The target is a STAS domain-containing protein from Roseobacteraceae.

Target sequence: MSDMTAPKGKAAGTPIKLAERLDFAASESLAAAIGDRRGAALQLNAGNVRFISALSAEILMRARSEWQADGLGFGVVEPSTDFLQGLALLGIPENGLIREDVE

Starting minibinder sequence: IDMLKDVKDPEYKEVLKDYPEFEIAVYVEFIQHTDSEKLKEFFFNEAMKTLRKNKKALRKMFGENLSDEELVEAVKDHLLN

In silico complex, binder last:
């Protein structure tokens, strides 16, 4: 089924493809890219992620909170094993950030 | 980078309130990436406040059988490395 049946309100644009290394140096660019999408539902594709730092994870958690306050959808899709392992090492449960399509 | 703005932001505290090991890890990352001795001291003190409030959770992360002194050293090693 095509995406023509998707909700039409503040629908998500093309997912932001997260960089392979979400380290401290990448954090400003990550925040800027997310901020440019404010006002619309947002999906982040974490399929390429090999590493995530604490600050980059904080940026994602803050964005989730901001989108929730706006009443807009926010989610991480296709999370790589390394992305999930990085969150677990930081003590973030899976449902604390990855909410898209999860019960 | 305005690290103090992030820590003073009420939304930042709301995001991190349920994840003390994550909060400490963020402070460690700030310590590692600033040249300011004042900021290092500030973030270390914030990390220690969080540690003292959350010893049970931190023992689950660093070792259930650590004494209080050993737990402090383990968190310090994590924060400084």
């Amino acid at each position: 089924m095509s995406d023509m049946t998707a909700p039409k309100g503040k629908a998500a644009g093309t997912p932001i493809k997260l960089a392979e290394r979400l380290d401290f140096a990448a954090s400003e660019s990550l925040a800027a890219a997310i901020g440019d999408r404010r006002g619309a539902a947002l999906q982040l594709n974490a399929g390429n992620v090999r590493f995530i730092s604490a600050l980059s994870a904080e940026i994602l958690m803050r964005a989730r909170s901001e989108w929730q306050a706006d009443g807009l959808g926010f989610g991480v899709v296709e999370p790589s094993t390394d992305f999930l392992q990085g969150l677990a090492l930081l003590g973030i449960p899976e449902n604390g950030l990855i909410r898209e399509d999860v019960e | 980078i305005d690290m103090l703005k992030d820590v003073k932001d009420p939304e930042y505290k709301e995001v991190l309130k349920d994840y003390p090991e994550f909060e400490i890890a963020v402070y460690v990352e700030f310590i590692q990436h600033t040249d300011s001795e004042k900021l290092k001291e500030f973030f270390f003190n914030e990390a220690m406040k969080t540690l003292r409030k959350n010893k049970k959770a931190l023992r689950k992360m660093f070792g259930e059988n650590l004494s209080d002194e050993e737990l402090v050293e383990a968190v310090k090693d994590h924060l400084l490395n």

All structures and shifts in binding described here are computed predictions, not measurements.

## Round 1: position 11

Changing E to K at position 11 leaves predicted affinity about the same, so the starting design remains the running best. The glutamate, in the binder's second helix, lies near target E66, while the lysine lies near target R38. Reversing the charge may simply trade one repulsion for another.

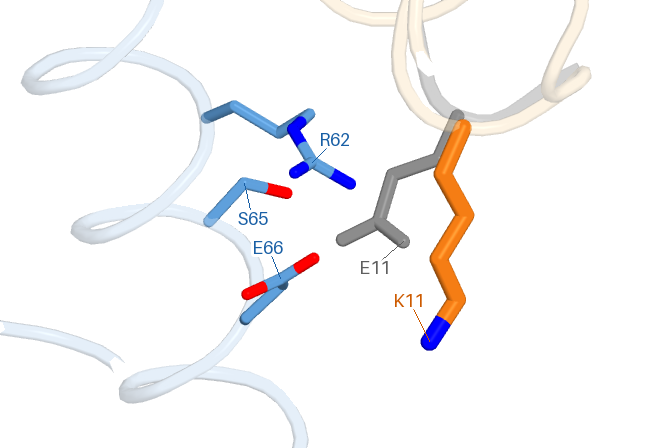
E to K at position 11, with the old side chain in gray, the new one in orange and target R62, S65 and E66 in blue. Only one of the repeated predictions is pictured each time, with dashes for its possible hydrogen bonds; some don't hold up in repeat predictions, and the text doesn't count them.

## Round 2: position 22

With F to Y at position 22, the design underperforms in silico and is set aside. The phenylalanine reaches from the binder's third helix into a largely nonpolar patch formed by target A54, A57, E58, M61, L90 and I92. The variant cannot be placed reliably on the target, so its contacts are unknown, but an added hydroxyl could crowd this patch or be costly to bury.

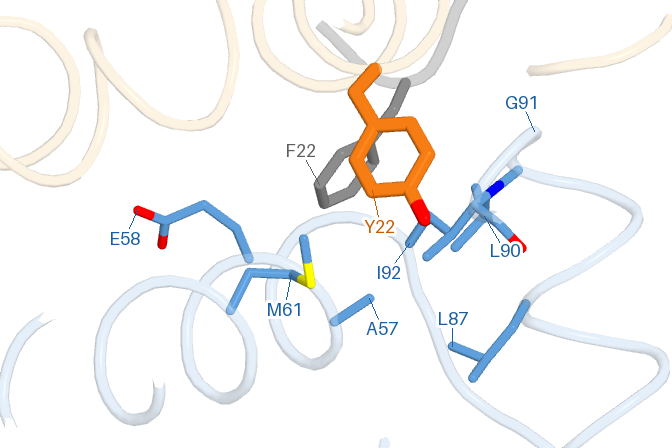
F to Y at position 22, overlaid on the earlier design's pose, with target A57, E58, M61, L87, L90, G91 and I92.

## Round 3: position 30

F to Y at position 30 makes little difference in silico and is not kept. Either ring, on the binder's third helix, rests against target L55, and the hydroxyl finds no new partner.

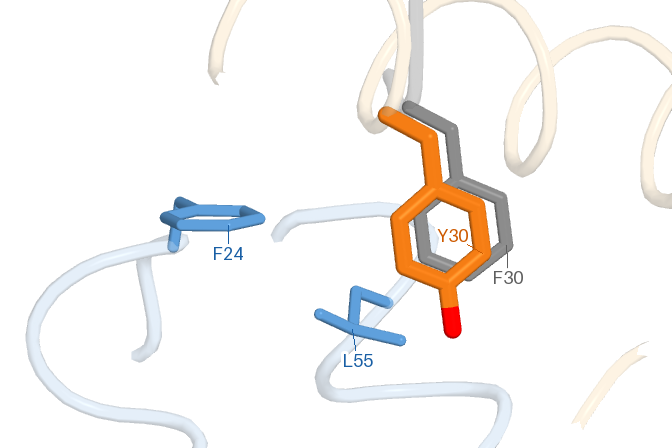
F to Y at position 30, with target F24 and L55.

## Round 4: position 22

Predicted affinity is higher with F to L at position 22, and this variant becomes the running best. The leucine keeps the contacts with target A54, L90 and I92 and gives up those with A57, E58 and M61. Its backbone also forms a hydrogen bond with the backbone of target L90. Taken with the tyrosine result, this suggests that a smaller nonpolar side chain lets the helix settle more closely against the patch.

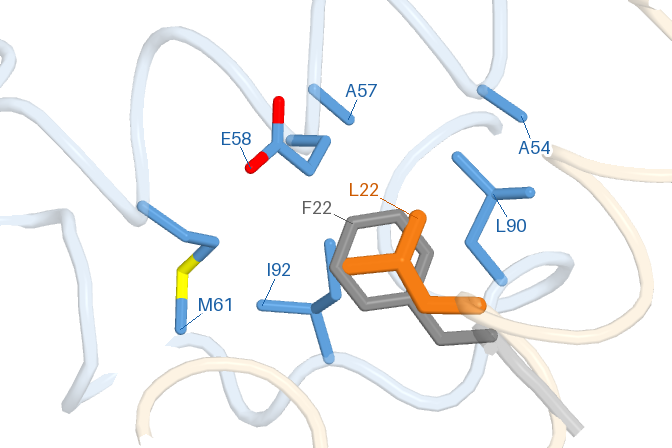
F to L at position 22, with target A54, A57, E58, M61, L90 and I92.

## Round 5: position 9

D to Y at position 9 underperforms the running best in silico, so the aspartate stays. From a binder loop, it forms a salt bridge with target R62, whereas the tyrosine makes no lasting contact with the target. Losing the charge pair probably outweighs a new contact between binder L22 and target E58.

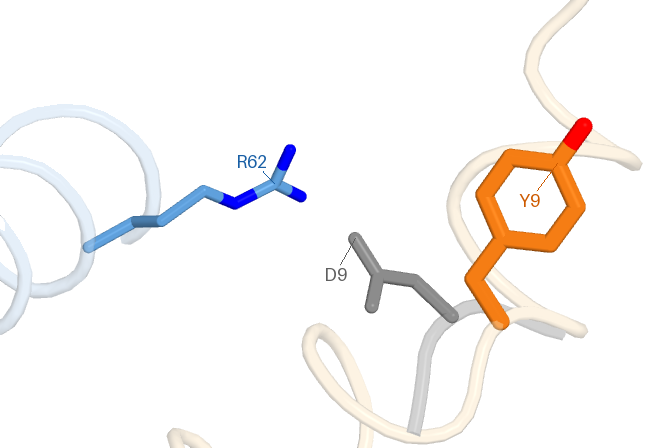
D to Y at position 9, with target R62.

## Round 6: position 21

After E to L at position 21, predicted affinity is far higher, and the change joins L22 in the running best. The glutamate, in the binder's third helix, lies against target G91, while the leucine meets target L90. Replacing a charge beside this nonpolar surface with leucine-to-leucine packing is a plausible source of the gain. Elsewhere, binder E11 no longer sits near the like charge of target E66, and binder V15 loses touch with target R62.

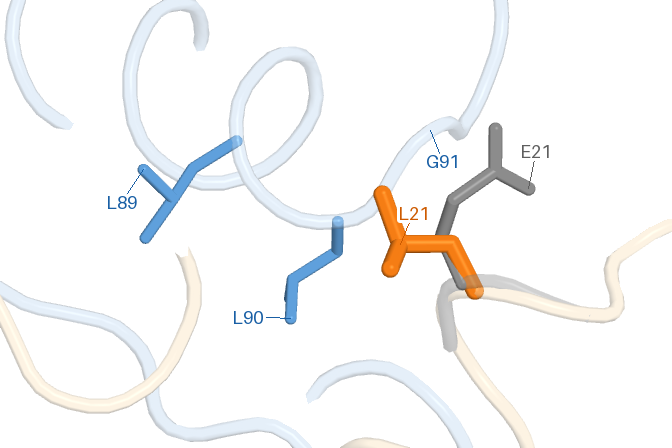
E to L at position 21, with target L89, L90 and G91.

## Round 7: position 33

H to Y at position 33 performs on a par with the running best in silico and is not carried forward. Both side chains lean on target F24 from the binder's third helix, so the larger ring appears to do the same job.

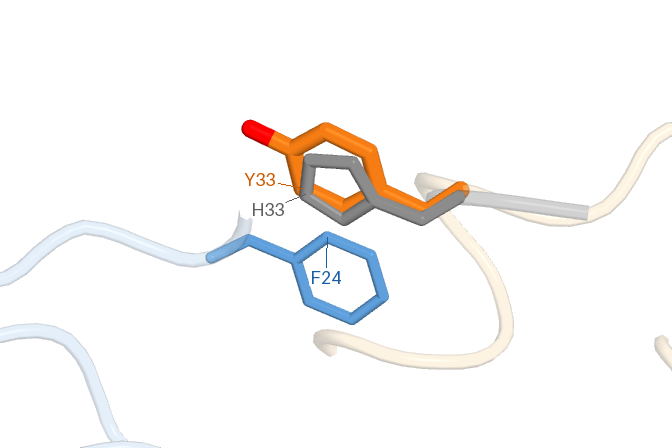
H to Y at position 33, with target F24.

## Round 8: position 11

Predicted affinity hardly moves with E to D at position 11, and the glutamate is retained. Neither acid holds a consistent contact with the target at this stage, which fits the indifference to lysine seen earlier.

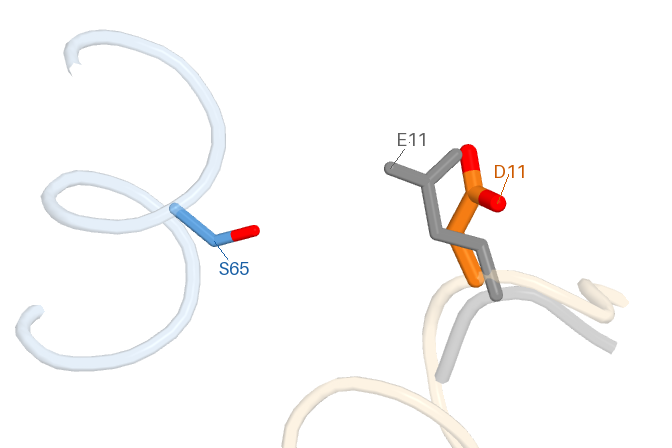
E to D at position 11, with target S65.

## Round 9: position 29

E to W at position 29 underperforms by a wide margin in silico and is dropped. The glutamate, on the binder's third helix, hydrogen bonds to target S53 and to the backbone of target A54 and L55, while touching F24 and L55. A carboxylate suits such a site, since backbone NH groups at the start of a helix need partners. The tryptophan variant yields no dependable model of the complex, but its bulky ring cannot accept those bonds, which likely explains the loss.

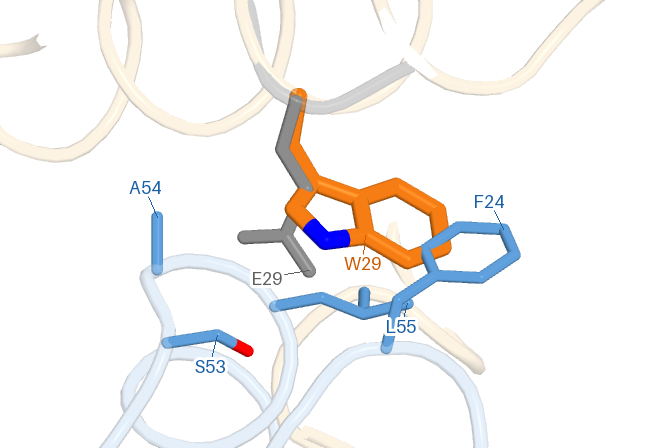
E to W at position 29, overlaid on the earlier design's pose, with target F24, S53, A54 and L55.

## Round 10: position 1

I to S at position 1 gives much the same predicted affinity, and the running best stands. The isoleucine at the binder's N terminus touches target F24, while the serine has no stable partner. That contact may be worth little, or its loss may be offset as binder V15 regains target R62.

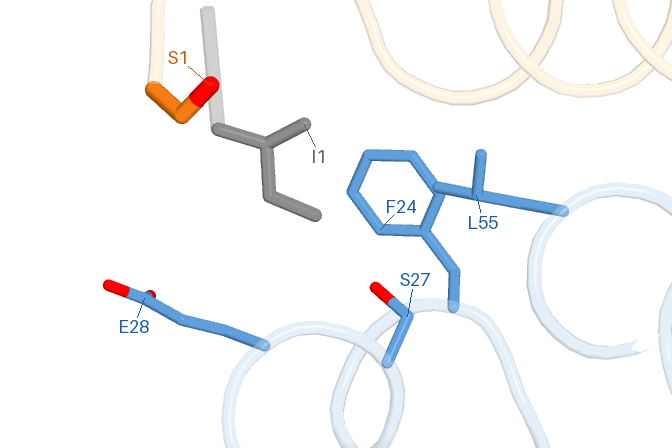
I to S at position 1, with target F24, S27, E28 and L55.

## Round 11: position 42

The design with F to Y at position 42 roughly matches the running best in silico and is not adopted. This site is in the binder's fourth helix, where neither ring engages the target, so the hydroxyl presumably has little chance to matter.

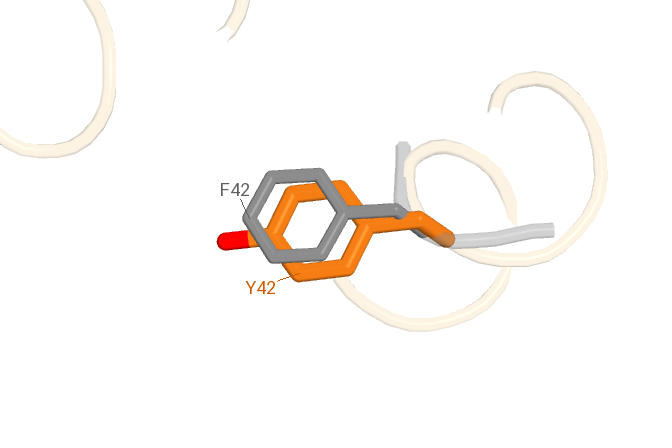
F to Y at position 42, with no target residue near enough to show.

## Round 12: position 12

Y to F at position 12 outperforms the running best in silico and is carried forward with L21 and L22. The tyrosine, in the binder's second helix, lies against target E58 and R62. The phenylalanine keeps only E58, and binder V15 picks up R62. Removing the hydroxyl may make the ring easier to bury. The V15 contact is unlikely to be the whole reason, since it also appears in rounds 8, 10 and 11 without a gain.

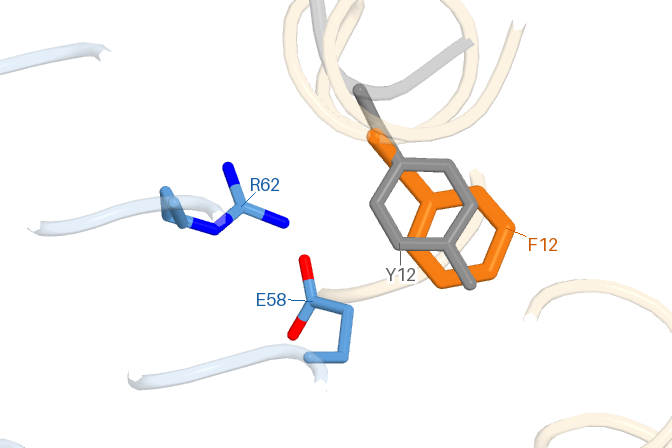
Y to F at position 12, with target E58 and R62.

## Round 13: position 25

Predicted affinity is lower with A to I at position 25, so the alanine remains. It only grazes target A54 and L90 from the binder's third helix, and the isoleucine makes fuller contact with both. However, binder E29, a turn away, loses its hydrogen bond to target S53 and its packing against L55. The branched side chain seems to shift the helix, at a cost that the added contacts do not repay.

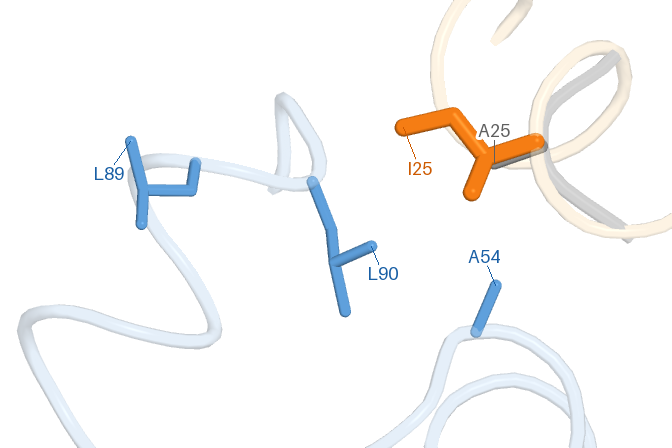
A to I at position 25, with target A54, L89 and L90.

## Round 14: position 26

V to H at position 26 underperforms in silico and is discarded. The valine, in the binder's third helix, sits against target A54 and E58, while the histidine trades A54 for L55. Binder F12 also loses target E58, and binder I1 loses its packing and backbone hydrogen bond with target E28. A larger, more polar ring may fit poorly here and unsettle other parts of the interface.

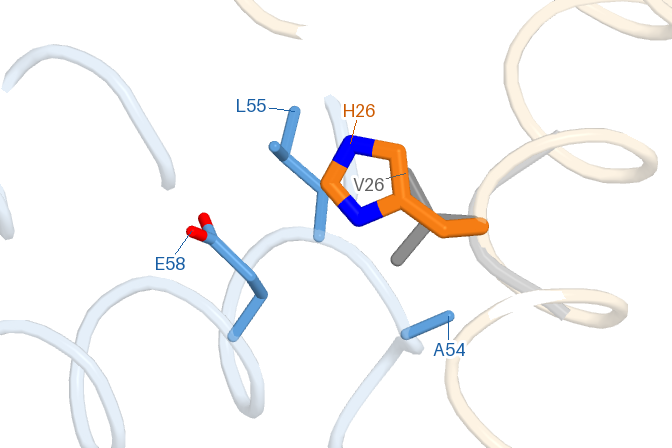
V to H at position 26, with target A54, L55 and E58.

## Round 15: position 6

D to E at position 6 has no clear effect on predicted affinity and is left out. The aspartate, in the binder's first helix, only brushes target L55 and R62. The longer glutamate forms a salt bridge with R62 but also approaches target E58, so attraction and repulsion may cancel.

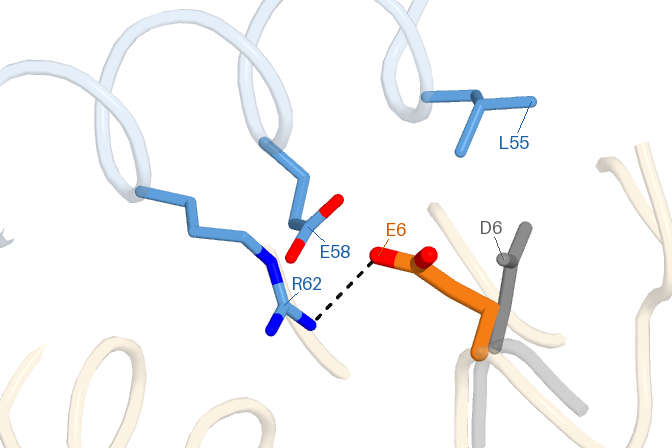
D to E at position 6, with target L55, E58 and R62.

## Round 16: position 33

With H to F at position 33, the design stays about level in silico, and the histidine is kept. Phenylalanine contacts target F24 just as histidine and tyrosine do, suggesting that the polarity of this ring matters little.

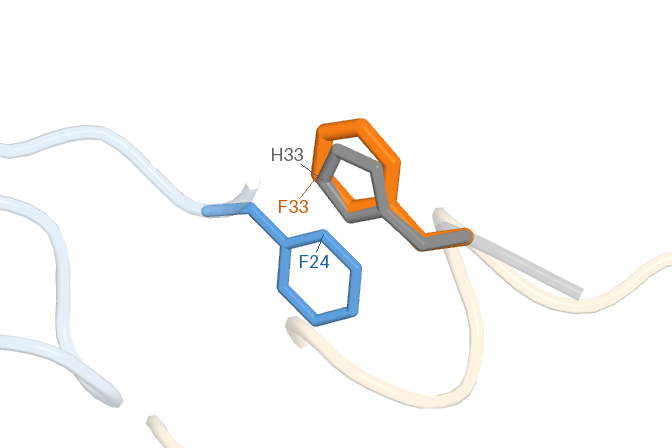
H to F at position 33, with target F24.

## The overall best design

The best design combines Y to F at position 12, E to L at position 21 and F to L at position 22. Its predicted affinity is far higher than that of the starting design, and its interface is modelled with confidence.

Final sequence: IDMLKDVKDPEFKEVLKDYPLLEIAVYVEFIQHTDSEKLKEFFFNEAMKTLRKNKKALRKMFGENLSDEELVEAVKDHLLN

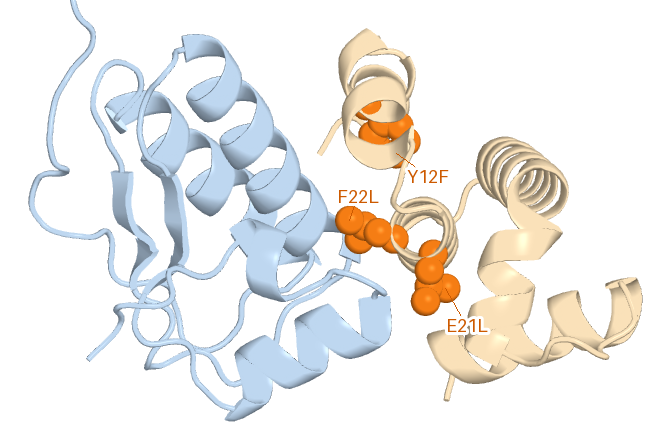
The whole final complex, with the target in pale blue, the binder in pale orange and the side chains that differ from the start as orange spheres.

## What the target wants

The predictions favor a binder whose third helix brings nonpolar side chains to target A54, L90 and I92 and a hydrogen bond acceptor to target S53 and the backbone of A54 and L55. Leucines at binder positions 21 and 22 fill the first role, and glutamate at 29 fills the second. Between them, the small side chains of binder A25 and V26 are preferred. Around target E58 and R62, the favored binder residues are phenylalanine at 12 and a salt-bridging aspartate at 9.

The predictions argue against aromatic rings at binder position 22, glutamate at 21, added bulk at 25 or 26, and exchanging the acid at 9 or especially 29 for an aromatic residue. Binder positions 30 and 33 cover target F24 and L55 and accept each ring tried, while the changes at 1, 6, 11 and 42 make little predicted difference.